Scientist: Which surface does this small binder cover on its target, a DUF4440 domain-containing protein from Pseudoduganella rivuli?

Target: MPMAAIQTLDFTCGGSAPYHRAMNTVEELLACEAARARALVERDYGTLAALLADDLLHVHSTGQVHCKDAYLAYVRGPLAFLSVERHGLKVTMLGKAALMTGAMSNVMQPPGPVAPVTVQSHVVQLWTASSTGWRLAVFQATRLPPMAQ

Starting binder: SDDDDEYYYAAVVEIEDEDGKEYTVAFWADADEDDDDDRVQLYGFLYDEDGEGDELFEGDVEVEFVDDDEIEVEVDVLGKKRKVTLKVKKRR

The predicted pose of the binder on its target:
């Protein structure tokens, strides 16, 4: 049975297209974001770096801004991402760029003898095309309030 | 790798707001001996007793005291200036 979802999931974001079927652009971008989330959890810094533009602008929910090198240093630090989940992702193509929006729910483990915590945000991302695939150029998170759900 | 030993500074502290509600803050900073020694990039992660957390603070802060394995920084957390001592940790 042909499974388009399975073949689209074989595409390596930031790399060469799979030989079975070329994914459409939105499928590629969703696979890139899934790969980015997985790389954070697994501490796969090589994959993470390949998914980030050299001129990355990463805006944390606190308003702090990181360039690519500072962001990579941050994620190599002692804060662990136990899970990174995305919900309601929407992709809007803007020529050779793509706007991606949606919620993010992270379970994170701070350093020391503390319990894991959940941080929820709404995220706006800009992806840009390059010769090697899609790269995340802008990431901006806005903290969702911890009020009554 | 070329520079196998990477370091960071860290502390976990418990603090209270003006109403006596307790929070835990995990602070950490990258060790960087090649830059200006009187400033570090400080990160914080705060959570409350209900298990809800947030990235609290990050920014360029002055180091008020430097030791072989400790730094001291002053930060504004929950409306109050606080001195926090971070100890060096080795990344695995």
């Amino acid at each position: 049975m042909p499974m388009a979802a399975i073949q689209t999931l074989d595409f390596t974001c930031g790399g060469s297209a799979p030989y079975h079927r070329a994914m459409n652009t939105v499928e590629e971008l969703l696979a890139c974001e899934a790969a980015r989330a997985r790389a954070l959890v697994e501490r796969d810094y090589g994959t993470l770096a390949a998914l980030l533009a050299d001129d990355l602008l990463h805006v944390h929910s606190t308003g702090q801004v990181h360039c690519k090198d500072a962001y990579l240093a941050y994620v190599r630090g002692p804060l662990a991402f136990l899970s990174v989940e995305r919900h309601g992702l929407k992709v809007t193509m803007l020529g050779k760029a793509a706007l991606m929006t949606g919620a993010m729910s992270n379970v994170m483990q701070p350093p020391g003898p503390v319990a894991p915590v959940t941080v929820q945000s709404h995220v706006v991302q800009l992806w840009t095309a390059s010769s090697t695939g899609w790269r995340l150029a802008v990431f901006q998170a806005t903290r969702l309030p911890p009020m009554a759900q | 790798s070329d520079d196998d030993d990477e370091y960071y500074y860290a502390a976990v502290v418990e603090i209270e707001d003006e109403d006596g509600k307790e929070y835990t803050v995990a602070f950490w900073a990258d060790a960087d001996e090649d830059d200006d020694d009187d400033r570090v990039q400080l990160y914080g992660f705060l959570y409350d007793e209900d298990g809800e957390g947030d990235e609290l603070f990050e920014g360029d802060v002055e180091v008020e005291f430097v030791d072989d394995d400790e730094i001291e920084v002053e930060v504004d957390v929950l409306g109050k200036k606080r001195k926090v001592t971070l100890k060096v940790k080795k990344r695995r």

Colleague: Its strands lie across the target's proline-rich loops around P78 and P111, a nonpolar strand patch at M108, V117 and V119, and polar neighbors including H66 and R143. Every structure and binding effect here is a model's prediction, untested by experiment.

Scientist: The first mutation is G53→A in strand 4, where the glycine backbone hydrogen-bonds to target R143. Does this design bind less or more avidly than the start?

Colleague: Far more avidly, the prediction says, so it becomes the running best. The new methyl rests on target V117, and binder Y8, A26 and W28 gain loop contacts, though E52, D54 and E55 lose some contacts. Alanine probably fills a small gap and steadies the strand.

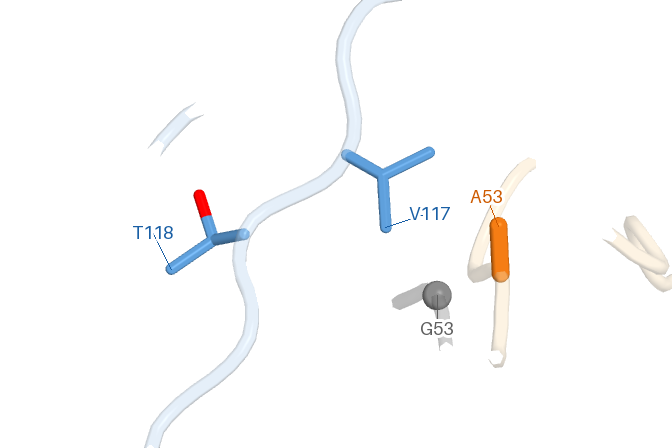
G53→A near target V117 and T118, with the old side chain gray, the new one orange and target residues blue. Dashes in these pictures mark polar contacts in a single prediction; some don't hold up in repeat predictions, and the text doesn't count them.

Scientist: Next come V40→T in a loop, L42→I in strand 3 and G51→N in strand 4, none previously in steady contact. How does binding change?

Colleague: Predicted binding improves, and all three carry forward. Only N51 reaches the target, at A115, while binder A10 meets target P111 and binder Q41 hydrogen-bonds to target H66. Broader coverage may help, but no single mutation can take the credit.

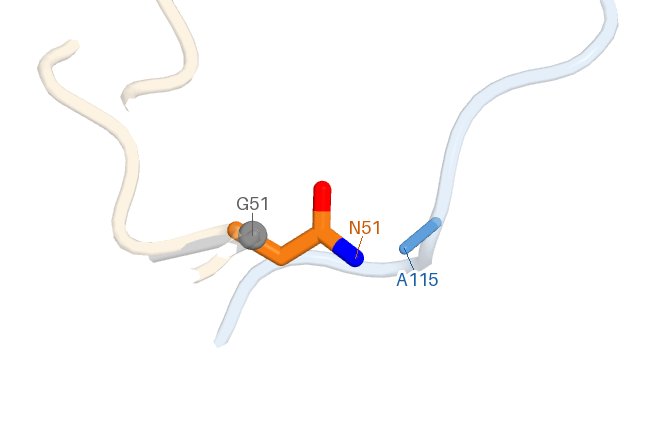
G51→N beside target A115.

Scientist: Y43, in strand 3, lies against target H66 and Y74, while loop residue T40 and strand 5's E64 make no steady contact. Do T40→A, Y43→F and E64→D make a better binder?

Colleague: No, it is predicted to be about the same, so the running best stays. F43 keeps target Y74 and lets go of H66, suggesting that the hydroxyl is dispensable.

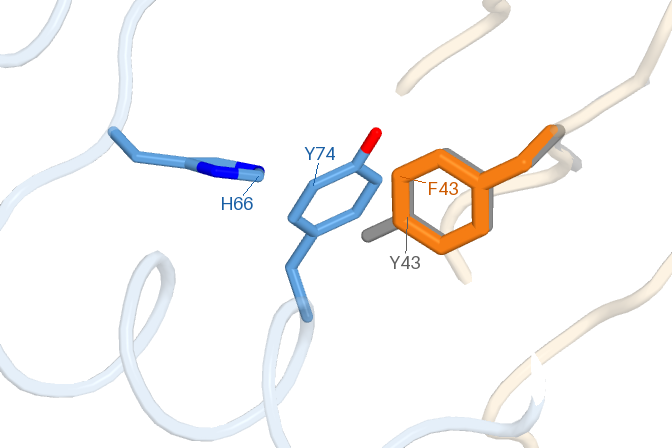
Y43→F with target H66 and Y74.

Scientist: Gain, loss or no change from D5→W, D30→V and E52→W? Loop residue D5 is free of the target, loop residue D30 grazes target A73, Y74, G77 and P78, and strand 4's E52 brushes target P146.

Colleague: Essentially no computed change, and none is kept. W52 spreads over target V117, T118, V119, R143 and P146, and V30 meets target A73. But binder A53 loses its hold on target V117 and R143, so the tryptophan may just trade one contact for another.

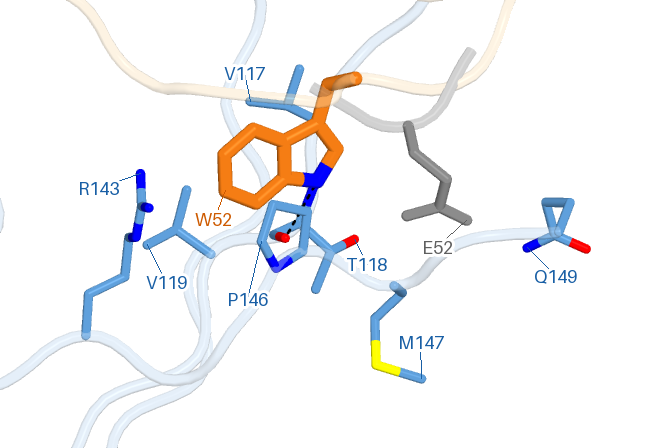
E52→W with target V117, T118, V119, R143 and P146.

Scientist: Strand 1's V12 covers target G112, P113 and V114, and strand 3's F45 covers target M108, P110, V117 and V119. With V12→T, D30→N and F45→P, is binding less or more avid?

Colleague: Far less avid in the model, so these are dropped. T12 leaves the loop, N30 still only skims the surface, and P45 retains just target P110 and V117. Lost nonpolar coverage is a likely cause, and proline may also disrupt the strand's backbone hydrogen bonding.

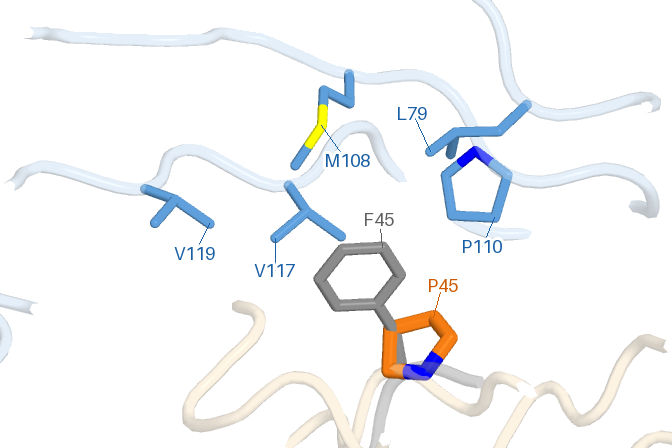
F45→P with target M108, P110, V117 and V119.

Scientist: Strand 2's W28 sits on target P78, L79, P110 and P111. Loop residue R91 touches target G77 and hydrogen-bonds to the backbone of target R76. What do W28→Y, F45→I and R91→N do?

Colleague: They sharply erode predicted binding and are discarded. Y28 gives up target P110, I45 gives up M108 and V119, and N91 keeps only the hydrogen bond. Smaller side chains plausibly cover this surface less well, though the blame cannot be divided.

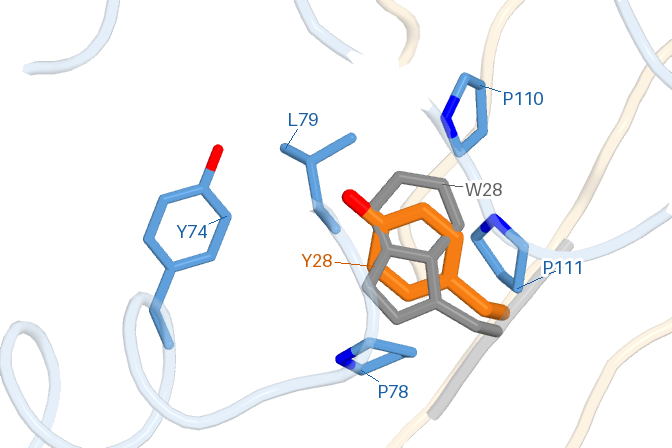
W28→Y with target P78, L79, P110 and P111.

Scientist: D54, in strand 4, forms a salt bridge with target R143. Does D54→Y make a better binder?

Colleague: No, a much worse one by prediction, and it is not kept. The model cannot place this design reliably, so there are no new contacts to read. The charge pairing is gone, and a bulky ring may not fit here.

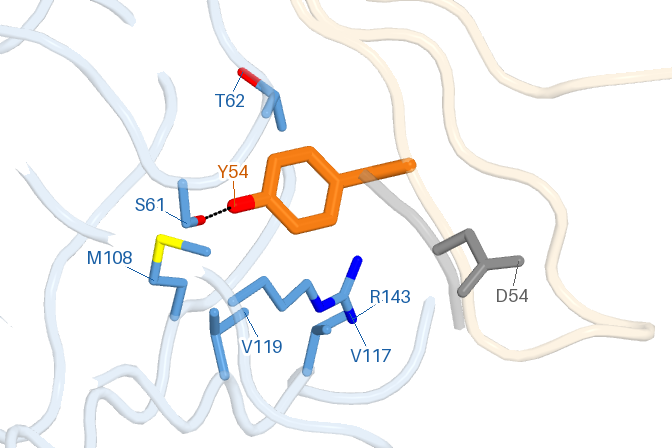
D54→Y with target S61, T62, V119 and R143.

Scientist: Strand 3's Y47 lies on target V114, A115 and V117, hydrogen-bonding to the A115 backbone. Gain, loss or no change from Y47→F?

Colleague: A predicted loss, so tyrosine stays. F47 keeps both valines but loses target A115 and the hydrogen bond, and binder W28 slips off target P110. Since only the hydroxyl is removed, it probably anchors the ring to this loop.

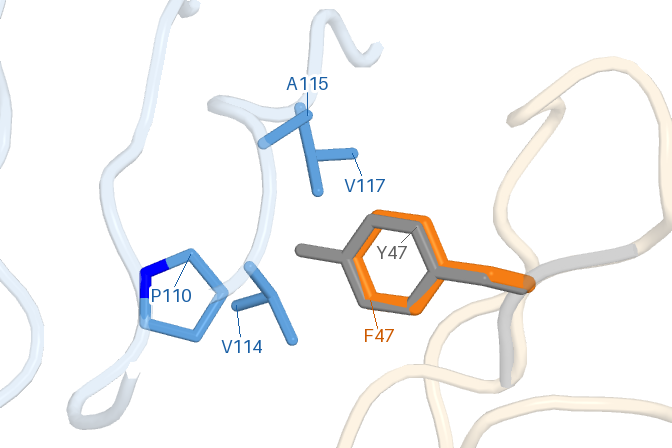
Y47→F with target V114, A115 and V117.

Scientist: Now D30→F, V88→K and R91→L. D30 hardly reaches the target, strand 7's V88 has no steady contact, and R91 still engages target R76 and G77. Less or more avid?

Colleague: More avid, as computed, making this the running best. F30 and L91 both settle on target G77 and P78, while K88 stays clear. Binder R92 now touches target R43 and hydrogen-bonds to target Y45 and the R76 backbone. Nonpolar groups likely suit the exposed glycine and proline, though the gain belongs to the set.

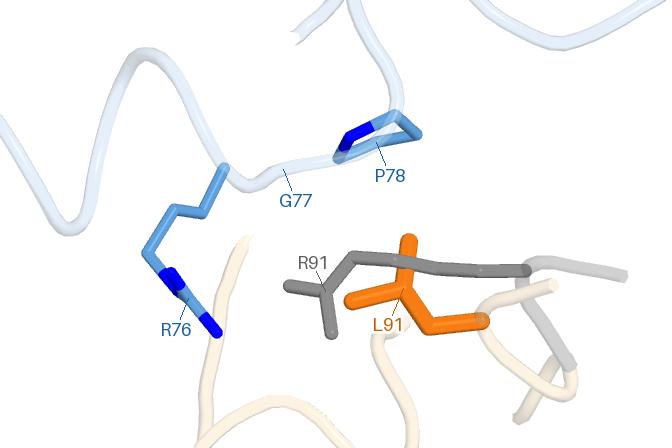
R91→L with target R76, G77 and P78.

Scientist: F45 now rests on target M108, P110 and V117. How does F45→S alone change binding?

Colleague: Modelled binding falls steeply, so phenylalanine stays. Serine reaches only target P110, and binder A10 and V12 lose loop contacts. Binder L56 moves onto target M108 and V117 without rescuing the design. This isolates position 45, where a large ring seems necessary to cover the nonpolar patch.

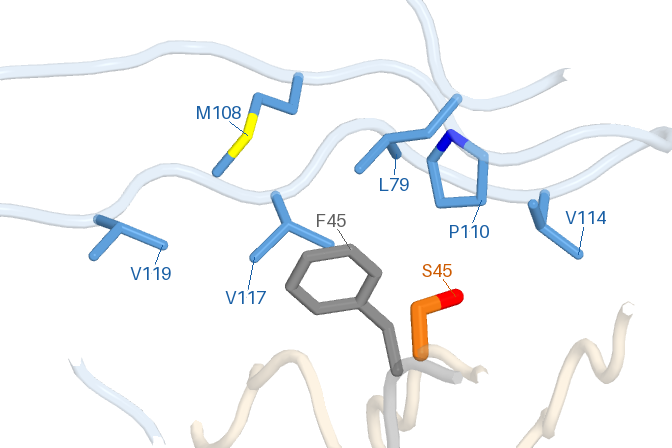
F45→S with target M108, P110 and V117.

Scientist: Do I15→V, E52→T and D54→E make a better binder? Neither strand 1's I15 nor E52 now has a steady contact, and D54 pairs with target R143.

Colleague: No, the prediction is about level, and the running best stands. V15 and T52 stay clear, and E54 only grazes target R143. So a firm salt bridge looks optional, and tyrosine's trouble there may owe more to bulk or lost charge.

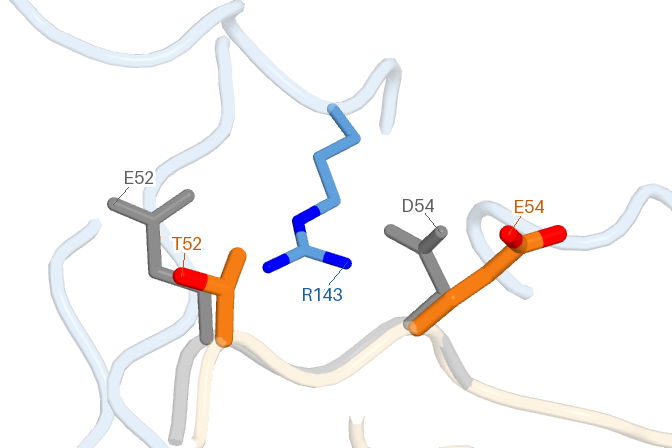
D54→E and E52→T near target R143.

Scientist: Gain, loss or no change from D5→E, Y8→K and Y47→A? D5 remains unengaged, strand 1's Y8 touches target P78 and P111, and Y47 holds target V114, A115 and V117.

Colleague: A large predicted loss, so none carries forward. No dependable binding arrangement emerges. Removing two aromatic rings from the target's loops is a plausible cause, but their separate shares are unknown.

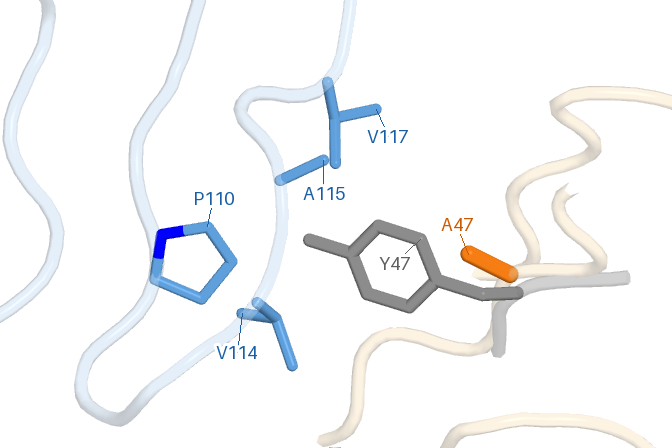
Y47→A, laid onto the earlier design's pose, with target V114, A115 and V117.

Scientist: Y43 touches target Y74. In strand 4, A53 meets target V117 and hydrogen-bonds through its backbone to target R143, and F57 lies on target T62 and Q64. Are Y43→R, A53→S and F57→Y together less or more avid?

Colleague: Less avid by prediction, and they are set aside. Binder R43 keeps target Y74 and adds hydrogen bonds to Q64 and H66. S53 keeps V117 but loses the backbone bond, and Y57 keeps the same partners. The added polar groups may not repay the cost of shedding water.

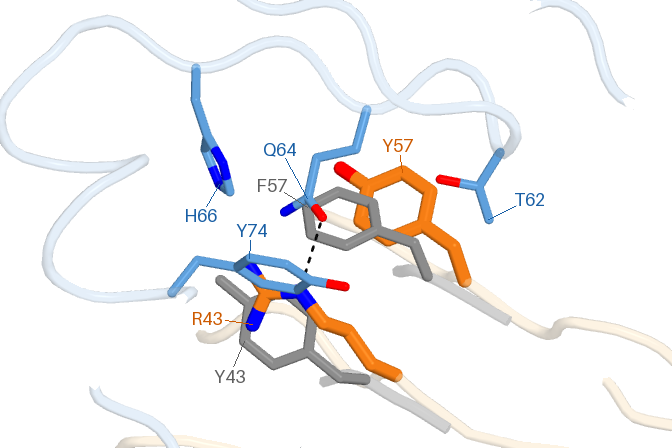
Y43→R and F57→Y with target T62, Q64, H66 and Y74.

Scientist: Loop residue D50 has no steady target contact. What does D50→N do?

Colleague: It leaves predicted binding about as is, and is not adopted. N50 also stays clear, while binder F57 gains target H60 and H66 and binder A10 loses target P111. Charge here appears to matter little.

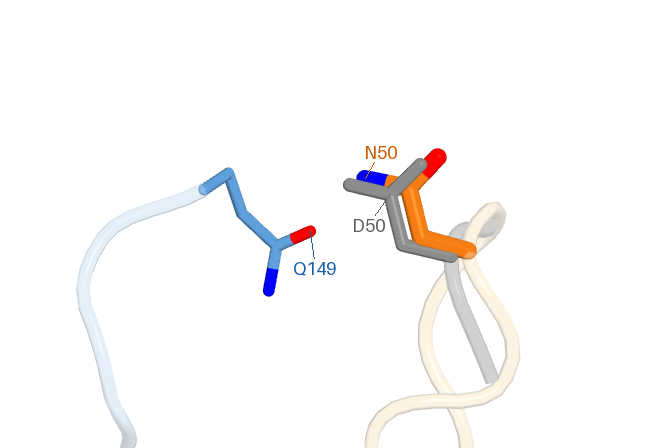
D50→N with target Q149.

Scientist: L91 rests on target G77 and P78. Does L91→D make a better binder?

Colleague: No, a worse one in the model, so leucine stays. D91 only skims target R76, G77 and P78, and binder R92 loses target R43 and Y45. A short, charged side chain probably cannot cover the proline or position its neighbor as leucine does.

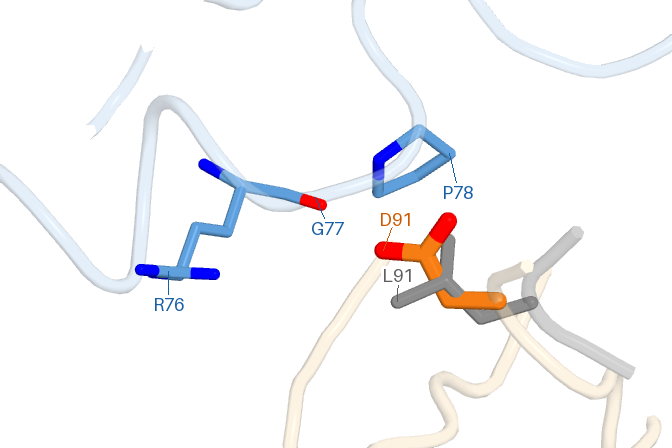
L91→D with target R76, G77 and P78.

Scientist: Which design is best overall?

Colleague: The one combining D30→F, V40→T, L42→I, G51→N, G53→A, V88→K and R91→L. It is predicted to bind far better than the start, with a confidently modelled interface.

Final binder: SDDDDEYYYAAVVEIEDEDGKEYTVAFWAFADEDDDDDRTQIYGFLYDEDNEADELFEGDVEVEFVDDDEIEVEVDVLGKKRKVTLKKKKLR

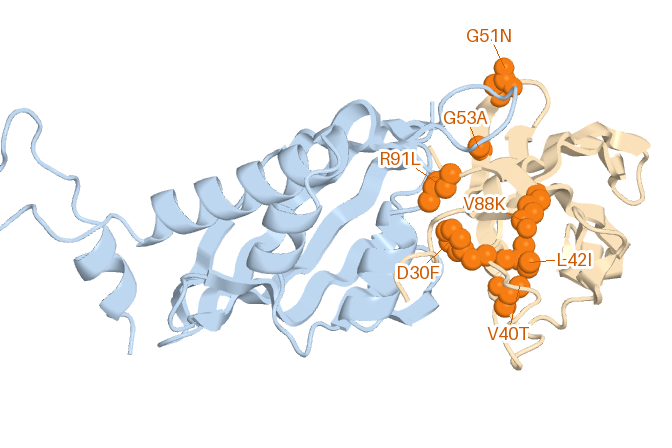
The whole final complex, with the target pale blue, the binder pale orange and side chains that differ from the start as orange spheres.

Scientist: What does this target want from a binder?

Colleague: The predictions favor nonpolar coverage with a few well-placed polar groups. Single mutations support phenylalanine at binder position 45 over target M108, P110 and V117, tyrosine at 47 bonding to the target A115 backbone, alanine at 53 against target V117, and leucine at 91 over target G77 and P78. Grouped mutations suggest, less firmly, keeping Y8, V12, W28 and F30 on the proline-rich loops and an aromatic at 43. Position 54 accepts either acidic residue near target R143.

The predictions argue against shrinking F45, removing Y47's hydroxyl, putting tyrosine at 54 or placing aspartate at 91. Extra contacts alone bring no assured gain, especially when they displace existing ones.